# Editing a minibinder against bacterial (d)CMP kinase

The target is a bacterial (d)CMP kinase.

Target sequence: MRYTKITISGKICTGKTTLFKGLQKKLKWPAFMTGQLFRDYVKEHGLNLEGAEEQNEKLTKEVDYKVRDMLHGSGNLIVDGWMSGLSANKLTDILKILLVGKDDIRYKRFAKREKISLTEAKKRVEERQNSWFTKIKKIYKISSSEFVDKKNYTLVIDTSYITTQAVLKKVLEAMK

Starting binder sequence: MTRVSRLAKKLARQMKRQVRKEGPTTLPAFRDVAMRVFERFAAKYPDVTMDDMNLILFMAYVIASDFWYELQRRAQ

A model of the two together, with the target as the first chain:
């Protein structure tokens, strides 16, 4: 294969989780969704970060930097997360994927998934996305434009009008 | 202590032992050692789910990488 590692980035409801799980099942590589990894790590260590913003930011950095270290190593890895795409910058053995999608389609997907109105879905999607970018700008001084800049990625897939199976197929072909 | 935490500590000890034996001096070399140990470790636990094994890997990697960085610092 041309690549030993894969990173998956994208806005909410571009299909990242479905692609991640499909690749994990097909390739059987070690695989992390960094948001879930952080939550599981906190839980396994019995940590309570409520009201401890500085400790939360420090642990966020630790998790992100360890994932970055793994991306720079040998072997196979799949990582879903915004920081993983940027952390893999200049690495040529990593397929860096950006999933994009039309905003109205992303809002409709969220509304259907959460069983809420389209208006409420738009509000929640934008609040979550902006909250994450605000946190990351505070921690790393990286603007949101860096994360969505297509130049930072090896493969950009618009998922608005294709099936999740077609997205997986595109990625597997790019791996060859 | 959960099984995940127990296995992560066990894996970390195996990673540390192999790191001492092979003496990697670069981050890529350390990560190669750690991942080879993980591959052998995971083969011994076919009953552990993929998700749990990935969490075990990450937890062990944090421990082993901190250990490896300390060895590099002391060698300077």
């Amino acid at each position: 294969m041309r690549y030993t590692k894969i990173t998956i980035s994208g806005k909410i409801c571009t299909g990242k989780t479905t692609l991640f799980k499909g690749l994990q099942k097909k390739l059987k590589w070690p695989a992390f969704m960094t948001g879930q990894l952080f939550r599981d790590y906190v839980k396994e260590h019995g940590l309570n970060l409520e009201g401890a913003e500085e400790q939360n930011e420090k642990l966020t950095k630790e998790v992100d930097y360890k994932v970055r270290d793994m991306l720079h190593g040998s072997g196979n890895l799949i990582v879903d997360g915004w920081m993983s795409g940027l952390s893999a910058n200049k690495l040529t053995d990593i397929l860096k994927i950006l999933l994009v999608g039309k905003d109205d389609i992303r809002y409709k997907r969220f509304a259907k998934r959460e069983k809420i109105s389209l208006t409420e879905a738009k509000k929640r999607v934008e609040e979550r996305q902006n909250s994450w970018f605000t946190k990351i700008k505070k921690i790393y001084k990286i603007s949101s434009s860096e994360f969505v800049d297509k130049k930072n990625y090896t493969l950009v897939i618009d998922t608005s009008y294709i099936t999740t199976q077609a997205v997986l197929k595109k990625v597997l072909e790019a791996m060859k | 202590m959960t099984r995940v935490s127990r296995l992560a500590k066990k894996l970390a000890r195996q990673m540390k032992r192999q790191v001492r034996k092979e003496g990697p001096t670069t981050l890529p070399a350390f990560r190669d050692v750690a991942m080879r140990v993980f591959e052998r470790f995971a083969a011994k636990y076919p009953d552990v789910t993929m998700d749990d094994m990935n969490l075990i890997l990450f937890m062990a990697y944090v421990i082993a990488s901190d250990f490896w960085y300390e060895l590099q610092r002391r060698a300077q």

Nothing here is measured: every structure and every effect on binding is a computed prediction.

## 1. Pro28Val/Asp66Leu/Tyr69Arg

The Pro28Val/Asp66Leu/Tyr69Arg variant is predicted to engage the target far less strongly than the starting design, which remains the running best. In binder helix 3, Asp66 forms a salt bridge with target Lys66, despite lying near the like-charged target Glu62, and binder Tyr69 hydrogen-bonds to target Asp69. Pro28, in binder helix 2, only grazes target His72. Leucine cannot keep the salt bridge, but the variant has no reliable pose, so the cause is uncertain.

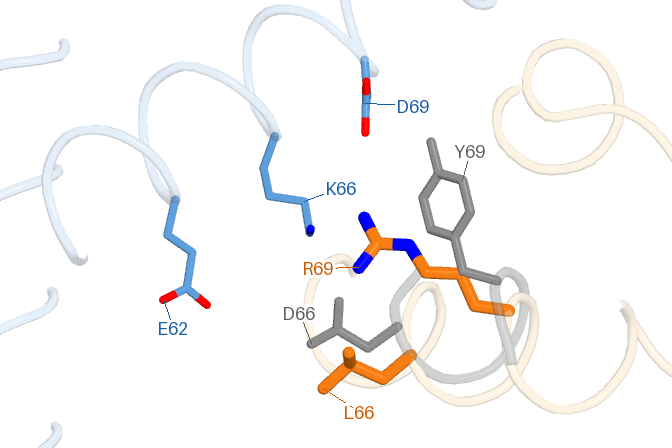
Tyr69Arg and Asp66Leu beside target Glu62, Lys66 and Asp69, with old side chains gray, new ones orange and target residues blue. The close-ups each come from a single predicted structure, whose polar contacts are dashed; some don't hold up in repeat predictions, and the text doesn't count them.

## 2. Asp32Glu/Glu39Tyr

The predicted effect of Asp32Glu/Glu39Tyr on affinity is beneficial, and both edits are carried forward. Both lie in binder helix 2. Position 32 only brushes target Ser74 with either acid. Binder Glu39 has no steady partner, whereas tyrosine rests against target Pro30. Aromatic rings pack well on proline, so this contact plausibly contributes, although the edits are not tested separately. Meanwhile, binder Arg31 leaves target Met70, and binder Tyr69 loses its hydrogen bond.

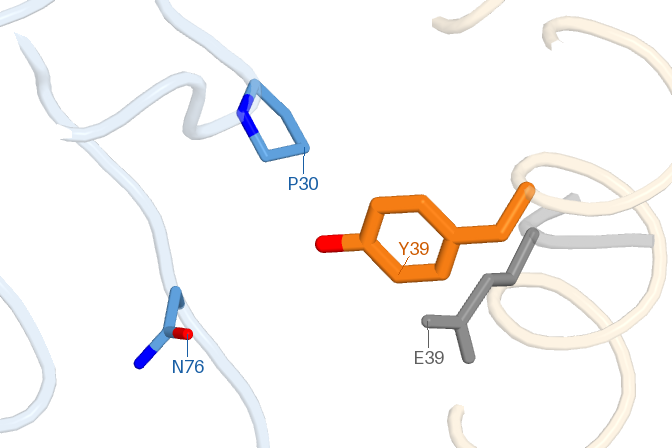
Glu39Tyr with target Pro30 and Asn76.

## 3. Pro28Arg/Arg31Tyr

The Pro28Arg/Arg31Tyr variant is modelled to bind more tightly than the running best and replaces it. Where proline has no lasting contact, binder Arg28 hydrogen-bonds to the backbone of target His72 and leans on Ser74.

Binder position 31 gives up a salt bridge with target Asp69 and hydrogen bonds to the backbone of Asp69 and His72. Its tyrosine instead lies across target Met70, Gly73 and Ser74, and binder Tyr69 regains its bond to target Asp69. Together, the new contacts appear to outweigh the lost ones.

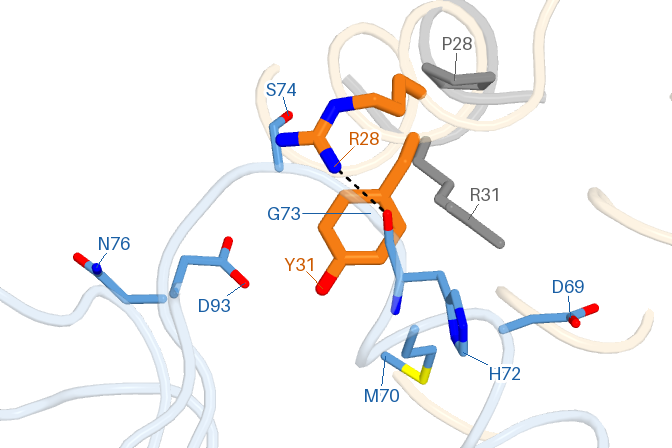
Arg31Tyr and Pro28Arg near target Asp69, Met70, His72, Gly73 and Ser74.

## 4. Phe58Tyr/Asp66Ser

If the binder acquires Phe58Tyr/Asp66Ser, the complex is expected to be far less stable, and the edits are dropped. Phe58, in binder helix 3, occupies a largely hydrophobic pocket formed by target Phe32, Leu37, Tyr41, Val63, Lys66 and Val67. Tyrosine keeps only Leu37, Tyr41 and Lys66, perhaps because its hydroxyl is costly to bury. Binder Ser66 cannot maintain the salt bridge, and the hydrogen bond from binder Tyr69 also disappears. Either edit could be responsible.

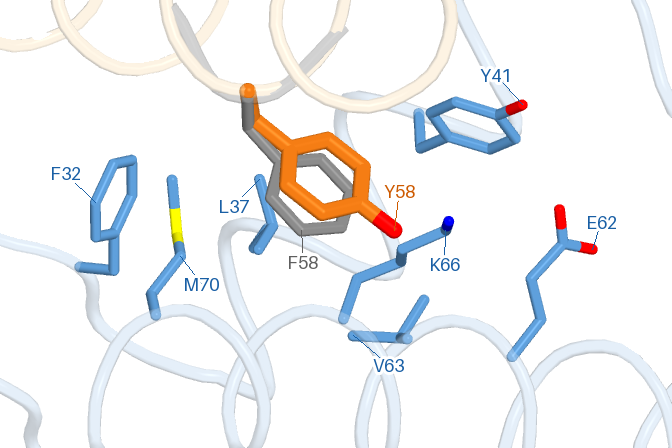
Phe58Tyr among target Phe32, Leu37, Tyr41, Val63 and Lys66.

## 5. Phe58Leu/Asp66Trp

The Phe58Leu/Asp66Trp variant is computed to engage the target much less strongly than the running best and is set aside. It cannot be placed with confidence, so only the old contacts offer clues. Leucine probably fills the pocket less completely than phenylalanine, while tryptophan puts a bulky, neutral ring where a negative charge pairs with target Lys66.

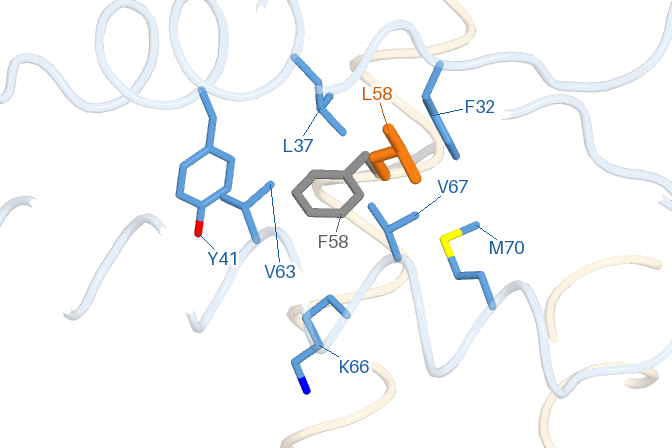
Phe58Leu, laid onto the earlier design's pose, with target Phe32, Leu37, Tyr41, Val63 and Val67.

## 6. Thr2Gly/Leu55Val/Asp66Tyr

The expected effect of Thr2Gly/Leu55Val/Asp66Tyr on affinity is strongly detrimental, and the running best stands. Thr2, in the binder's opening loop, touches and hydrogen-bonds to target Glu44, while Leu55, in binder helix 3, rests on target Asp40. Glycine has no hydroxyl, valine has a shorter reach than leucine, and tyrosine offers target Lys66 no charge. With no dependable pose, each is only a possible cause.

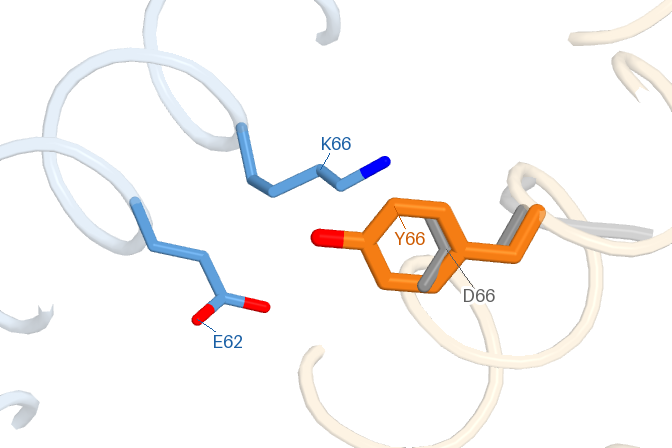
Asp66Tyr, laid onto the earlier design's pose, with target Glu62 and Lys66.

## 7. Leu55Lys/Met59Asn

The Leu55Lys/Met59Asn variant is predicted to bind far less tightly than the running best and is discarded. Binder Met59, a helical turn beyond Leu55, lies against target Tyr41 and Glu44. A lysine near target Asp40 might seem attractive, yet no convincing pose emerges. Charged side chains also present carbon atoms for packing, and this acidic stretch of target helix may be better served by nonpolar partners.

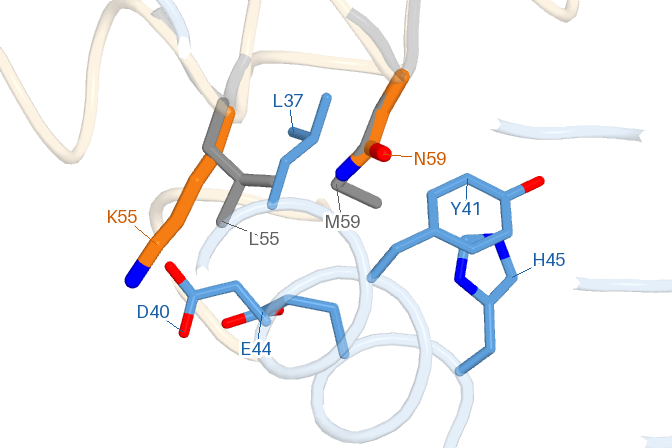
Leu55Lys and Met59Asn, laid onto the earlier design's pose, with target Asp40, Tyr41 and Glu44.

## 8. Leu55Phe/Leu57Phe/Asp66Thr

With Leu55Phe/Leu57Phe/Asp66Thr, the modelled complex is much less stable, so the edits are not kept. Binder Phe55 reaches beyond target Asp40 to Leu37, Tyr41 and Glu44, and binder Phe57 retains leucine's partners, target Pro30, Phe32 and Met70. However, binder Thr66 scarcely meets target Lys66. Binder Thr2 and Val4 stop packing against target Glu44, and binder Phe58 loses target Val67. The larger rings may unseat their neighbours, or the missing salt bridge may dominate.

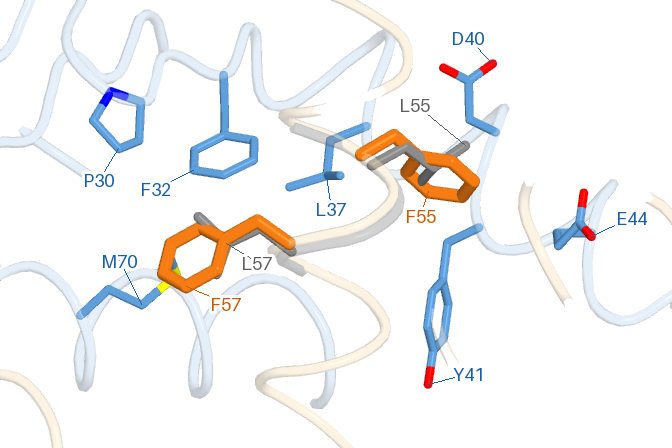
Leu55Phe and Leu57Phe with target Pro30, Phe32, Leu37, Asp40, Tyr41, Glu44 and Met70.

## 9. Arg28Leu/Asn54Tyr

The Arg28Leu/Asn54Tyr variant is expected to engage the target far less strongly than the running best, which is retained. Asn54, in binder helix 3, fits against target Pro30, Ala31 and Phe32 and hydrogen-bonds to the strand backbone at Ala31. Tyrosine may be too large for this spot, and leucine lacks arginine's donor groups for bonding to target His72. No trustworthy pose is available to confirm either idea.

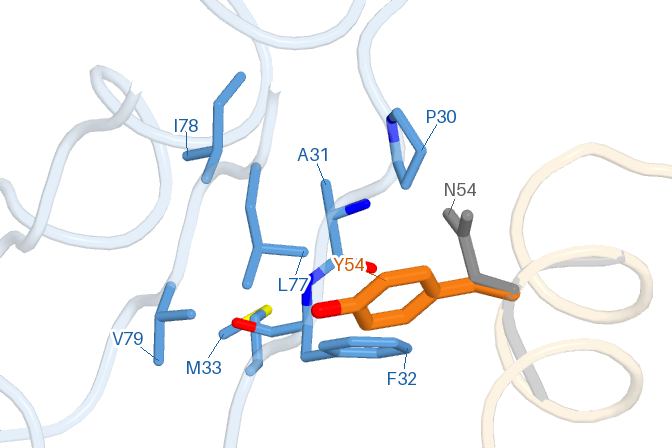
Asn54Tyr, laid onto the earlier design's pose, with target Pro30, Ala31, Phe32 and Met33.

## 10. Phe58Leu/Tyr61Trp/Tyr69Trp

The computed effect of Phe58Leu/Tyr61Trp/Tyr69Trp on affinity is severely detrimental, and none is carried forward. Binder Trp61 keeps tyrosine's contacts with target Asp69 and Met70, and adds packing and a backbone hydrogen bond at target Lys66. Binder Leu58, though, reaches only target Leu37 and Tyr41. Binder Trp69 loses the bond to target Asp69, and binder Asn54 slips off target Pro30. The local gain apparently cannot offset an underfilled pocket and these other losses.

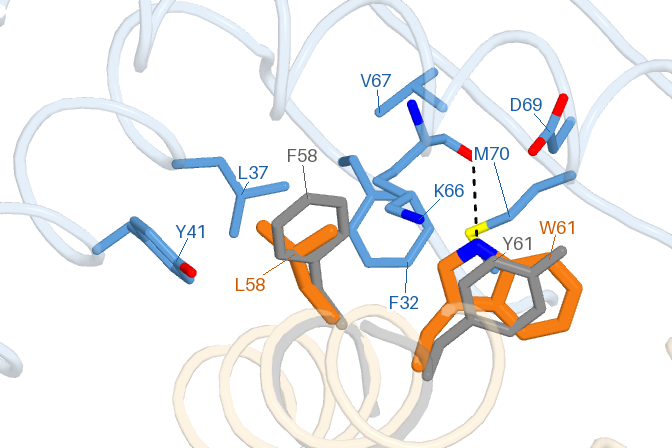
Phe58Leu and Tyr61Trp with target Phe32, Leu37, Tyr41, Lys66, Asp69 and Met70.

## 11. Glu32Arg/Asn54Tyr

The Glu32Arg/Asn54Tyr variant is modelled to bind much less tightly than the running best and is dropped. Binder Glu32 by now rests against target Ser74, and arginine reverses its charge. As in variant 9, a binder with Tyr54 has no well-defined pose. The repetition suggests that a large ring fits poorly beside the target strand, although neither variant isolates that edit.

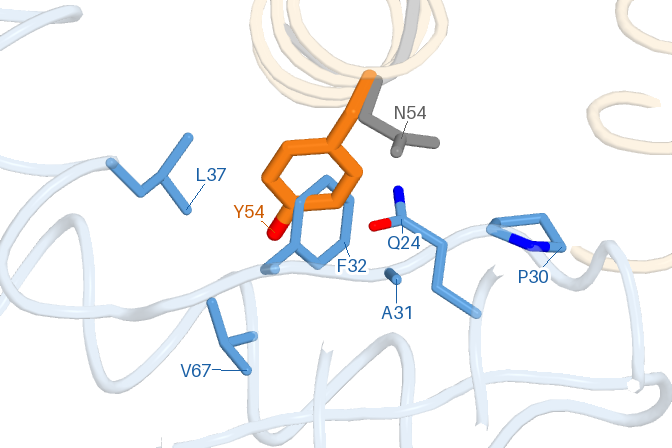
Asn54Tyr, laid onto the earlier design's pose, with target Gln24, Pro30, Ala31 and Phe32.

## 12. Leu27Gly/Phe58Pro

If the binder takes on Leu27Gly/Phe58Pro, the complex is predicted to be far less stable, leaving the running best unchanged. Leu27, in binder helix 2, leans on target Asp69, and glycine removes that side chain. Proline removes the ring that fills the target's pocket. Both replacements also tend to destabilize helices, so the binder's fold may suffer, but the pose is too uncertain to interpret.

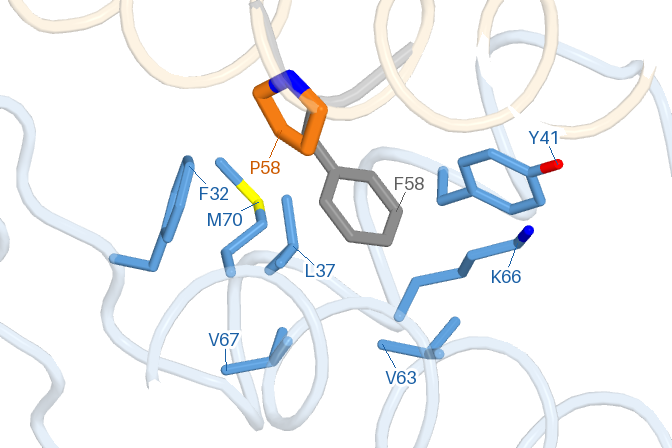
Phe58Pro, laid onto the earlier design's pose, with target Phe32, Leu37, Tyr41, Val63 and Val67.

## 13. Thr2Gln/Ser5Lys/Tyr31Leu

The Thr2Gln/Ser5Lys/Tyr31Leu variant is computed to engage the target less strongly than the running best and is not kept. Binder Thr2 and Ser5, the latter in helix 1, both hydrogen-bond to target Glu44. Neither longer replacement does so, despite lysine's complementary charge. Binder Leu31 keeps target Gly73 but loses Met70 and Ser74. Binder Val4, Phe58 and Met59 also lose target Glu44, Val67 and Tyr41, respectively, suggesting a widespread loosening.

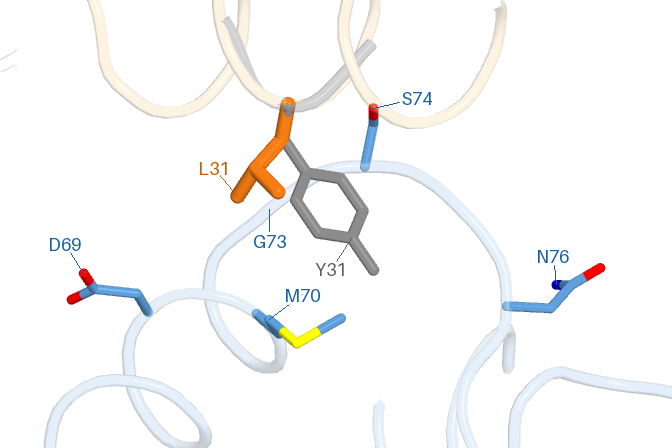
Tyr31Leu with target Met70, Gly73 and Ser74.

## 14. Glu32Asp/Asn54Ser

The predicted effect of Glu32Asp/Asn54Ser on affinity is detrimental, so the running best stays. Binder Asp32 now hydrogen-bonds to target Ser74, and binder Asp51 to target Gln24. Binder Ser54 preserves the bond to the backbone of target Ala31 but packs only against Phe32. Added hydrogen bonds at an exposed surface compete with water and may be worth less than asparagine's closer fit.

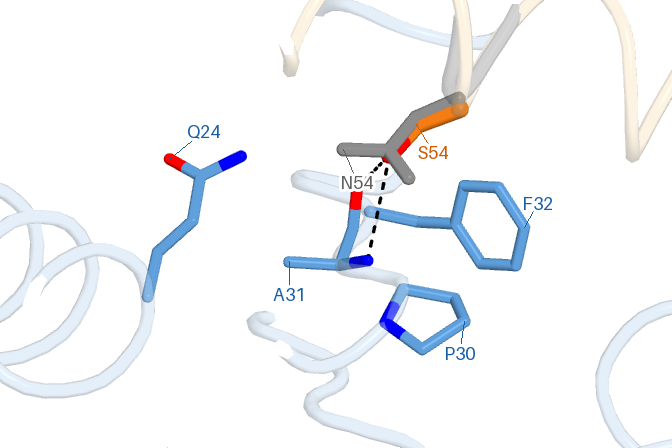
Asn54Ser with target Gln24, Pro30, Ala31 and Phe32.

## 15. Val62Ile/Tyr69Gln

The Val62Ile/Tyr69Gln variant is expected to bind less tightly than the running best and is set aside. In binder helix 3, Ile62 keeps valine's contact with target Lys66 and also reaches Tyr41. However, binder Gln69 loses the hydrogen bond to target Asp69, and binder Ser65 loses its bond to target Lys66. These polar losses plausibly outweigh the extra packing.

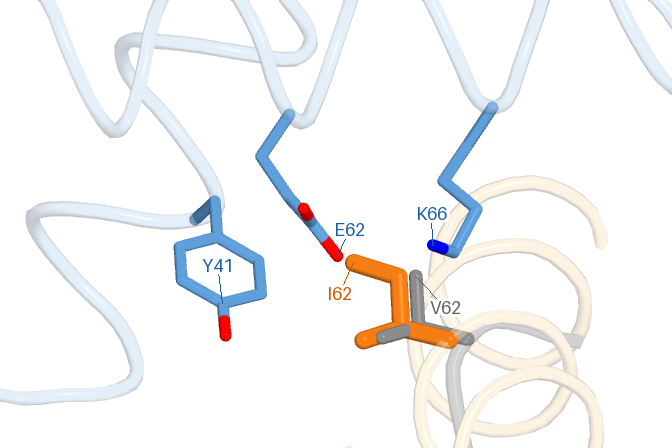
Val62Ile with target Tyr41, Glu62 and Lys66.

## 16. Thr2Ser/Tyr31Asn/Met50Glu

With Thr2Ser/Tyr31Asn/Met50Glu, the complex is predicted to be more stable, and this variant becomes the running best. Binder Ser2 preserves the hydrogen bond to target Glu44, and Glu50, in binder helix 3, touches target Gln24 as methionine does.

Binder Asn31 trades tyrosine's packing for hydrogen bonds to the backbone of target Asp69 and His72. Binder Leu27 gains contact with target His72, while binder Arg28 loses its bond there and its contact with target Ser74. A short amide may suit this accessible backbone, but no single edit can be credited.

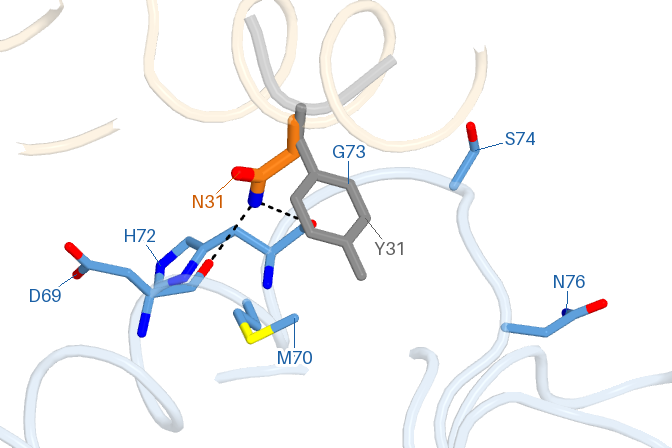
Tyr31Asn with target Asp69, Met70, His72, Gly73 and Ser74.

## 17. Met1Glu/Ser5Ala

The Met1Glu/Ser5Ala variant is modelled to engage the target about as strongly as the running best, which is retained. Binder position 1 has no steady target contact with either residue. Alanine removes the hydrogen bond from binder Ser5 to target Glu44, so that bond seems to add little, perhaps because binder Ser2 also bonds to this glutamate.

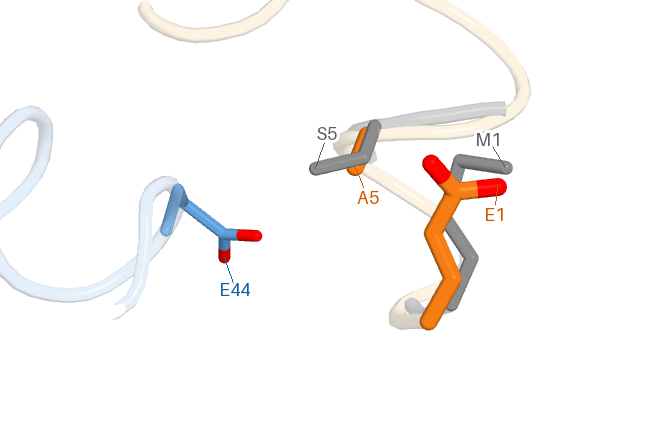
Ser5Ala and Met1Glu with target Glu44.

## What the predictions favor

The overall best is variant 16, predicted to bind far more strongly than the starting design. It carries Thr2Ser/Pro28Arg/Arg31Asn/Asp32Glu/Glu39Tyr/Met50Glu.

Final binder sequence: MSRVSRLAKKLARQMKRQVRKEGPTTLRAFNEVAMRVFYRFAAKYPDVTEDDMNLILFMAYVIASDFWYELQRRAQ

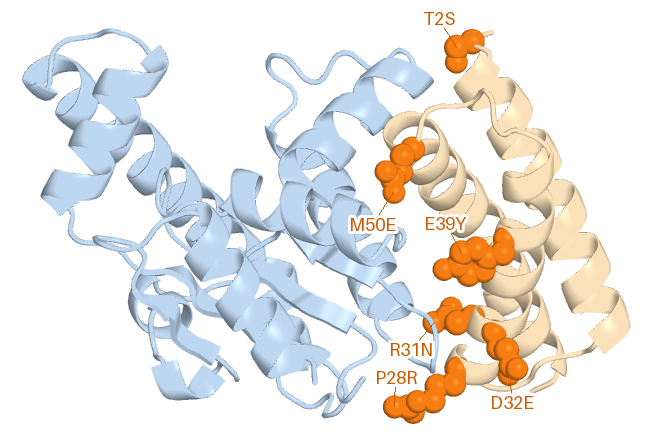
The final complex, with the target pale blue, the binder pale orange and side chains that differ from the start as orange spheres.

Binder helix 3 carries the interface. The predictions favor phenylalanine at position 58 for the target's hydrophobic pocket, asparagine at 54 against its strand, aspartate at 66 opposite target Lys66, and tyrosine at 69 opposite target Asp69. Around these, they favor keeping binder Leu55, Leu57, Met59, Tyr61 and Val62 for packing, and Ser65 for its hydrogen bond. Because the edits come in groups, each preference is an inference.

The predicted gains come at the margins. Favored binders have an aromatic ring at 39 for target Pro30, arginine at 28 and a short amide at 31 by the target's His72 loop, and a small hydroxyl-bearing residue at 2 for target Glu44. Binder positions 1 and 5 appear to tolerate some change.

The predictions disfavor variants that replace binder Phe58, remove the charge at 66, enlarge or shrink residue 54, or make 55 and 59 polar together. Extra contacts do not appear to compensate for disturbing this core.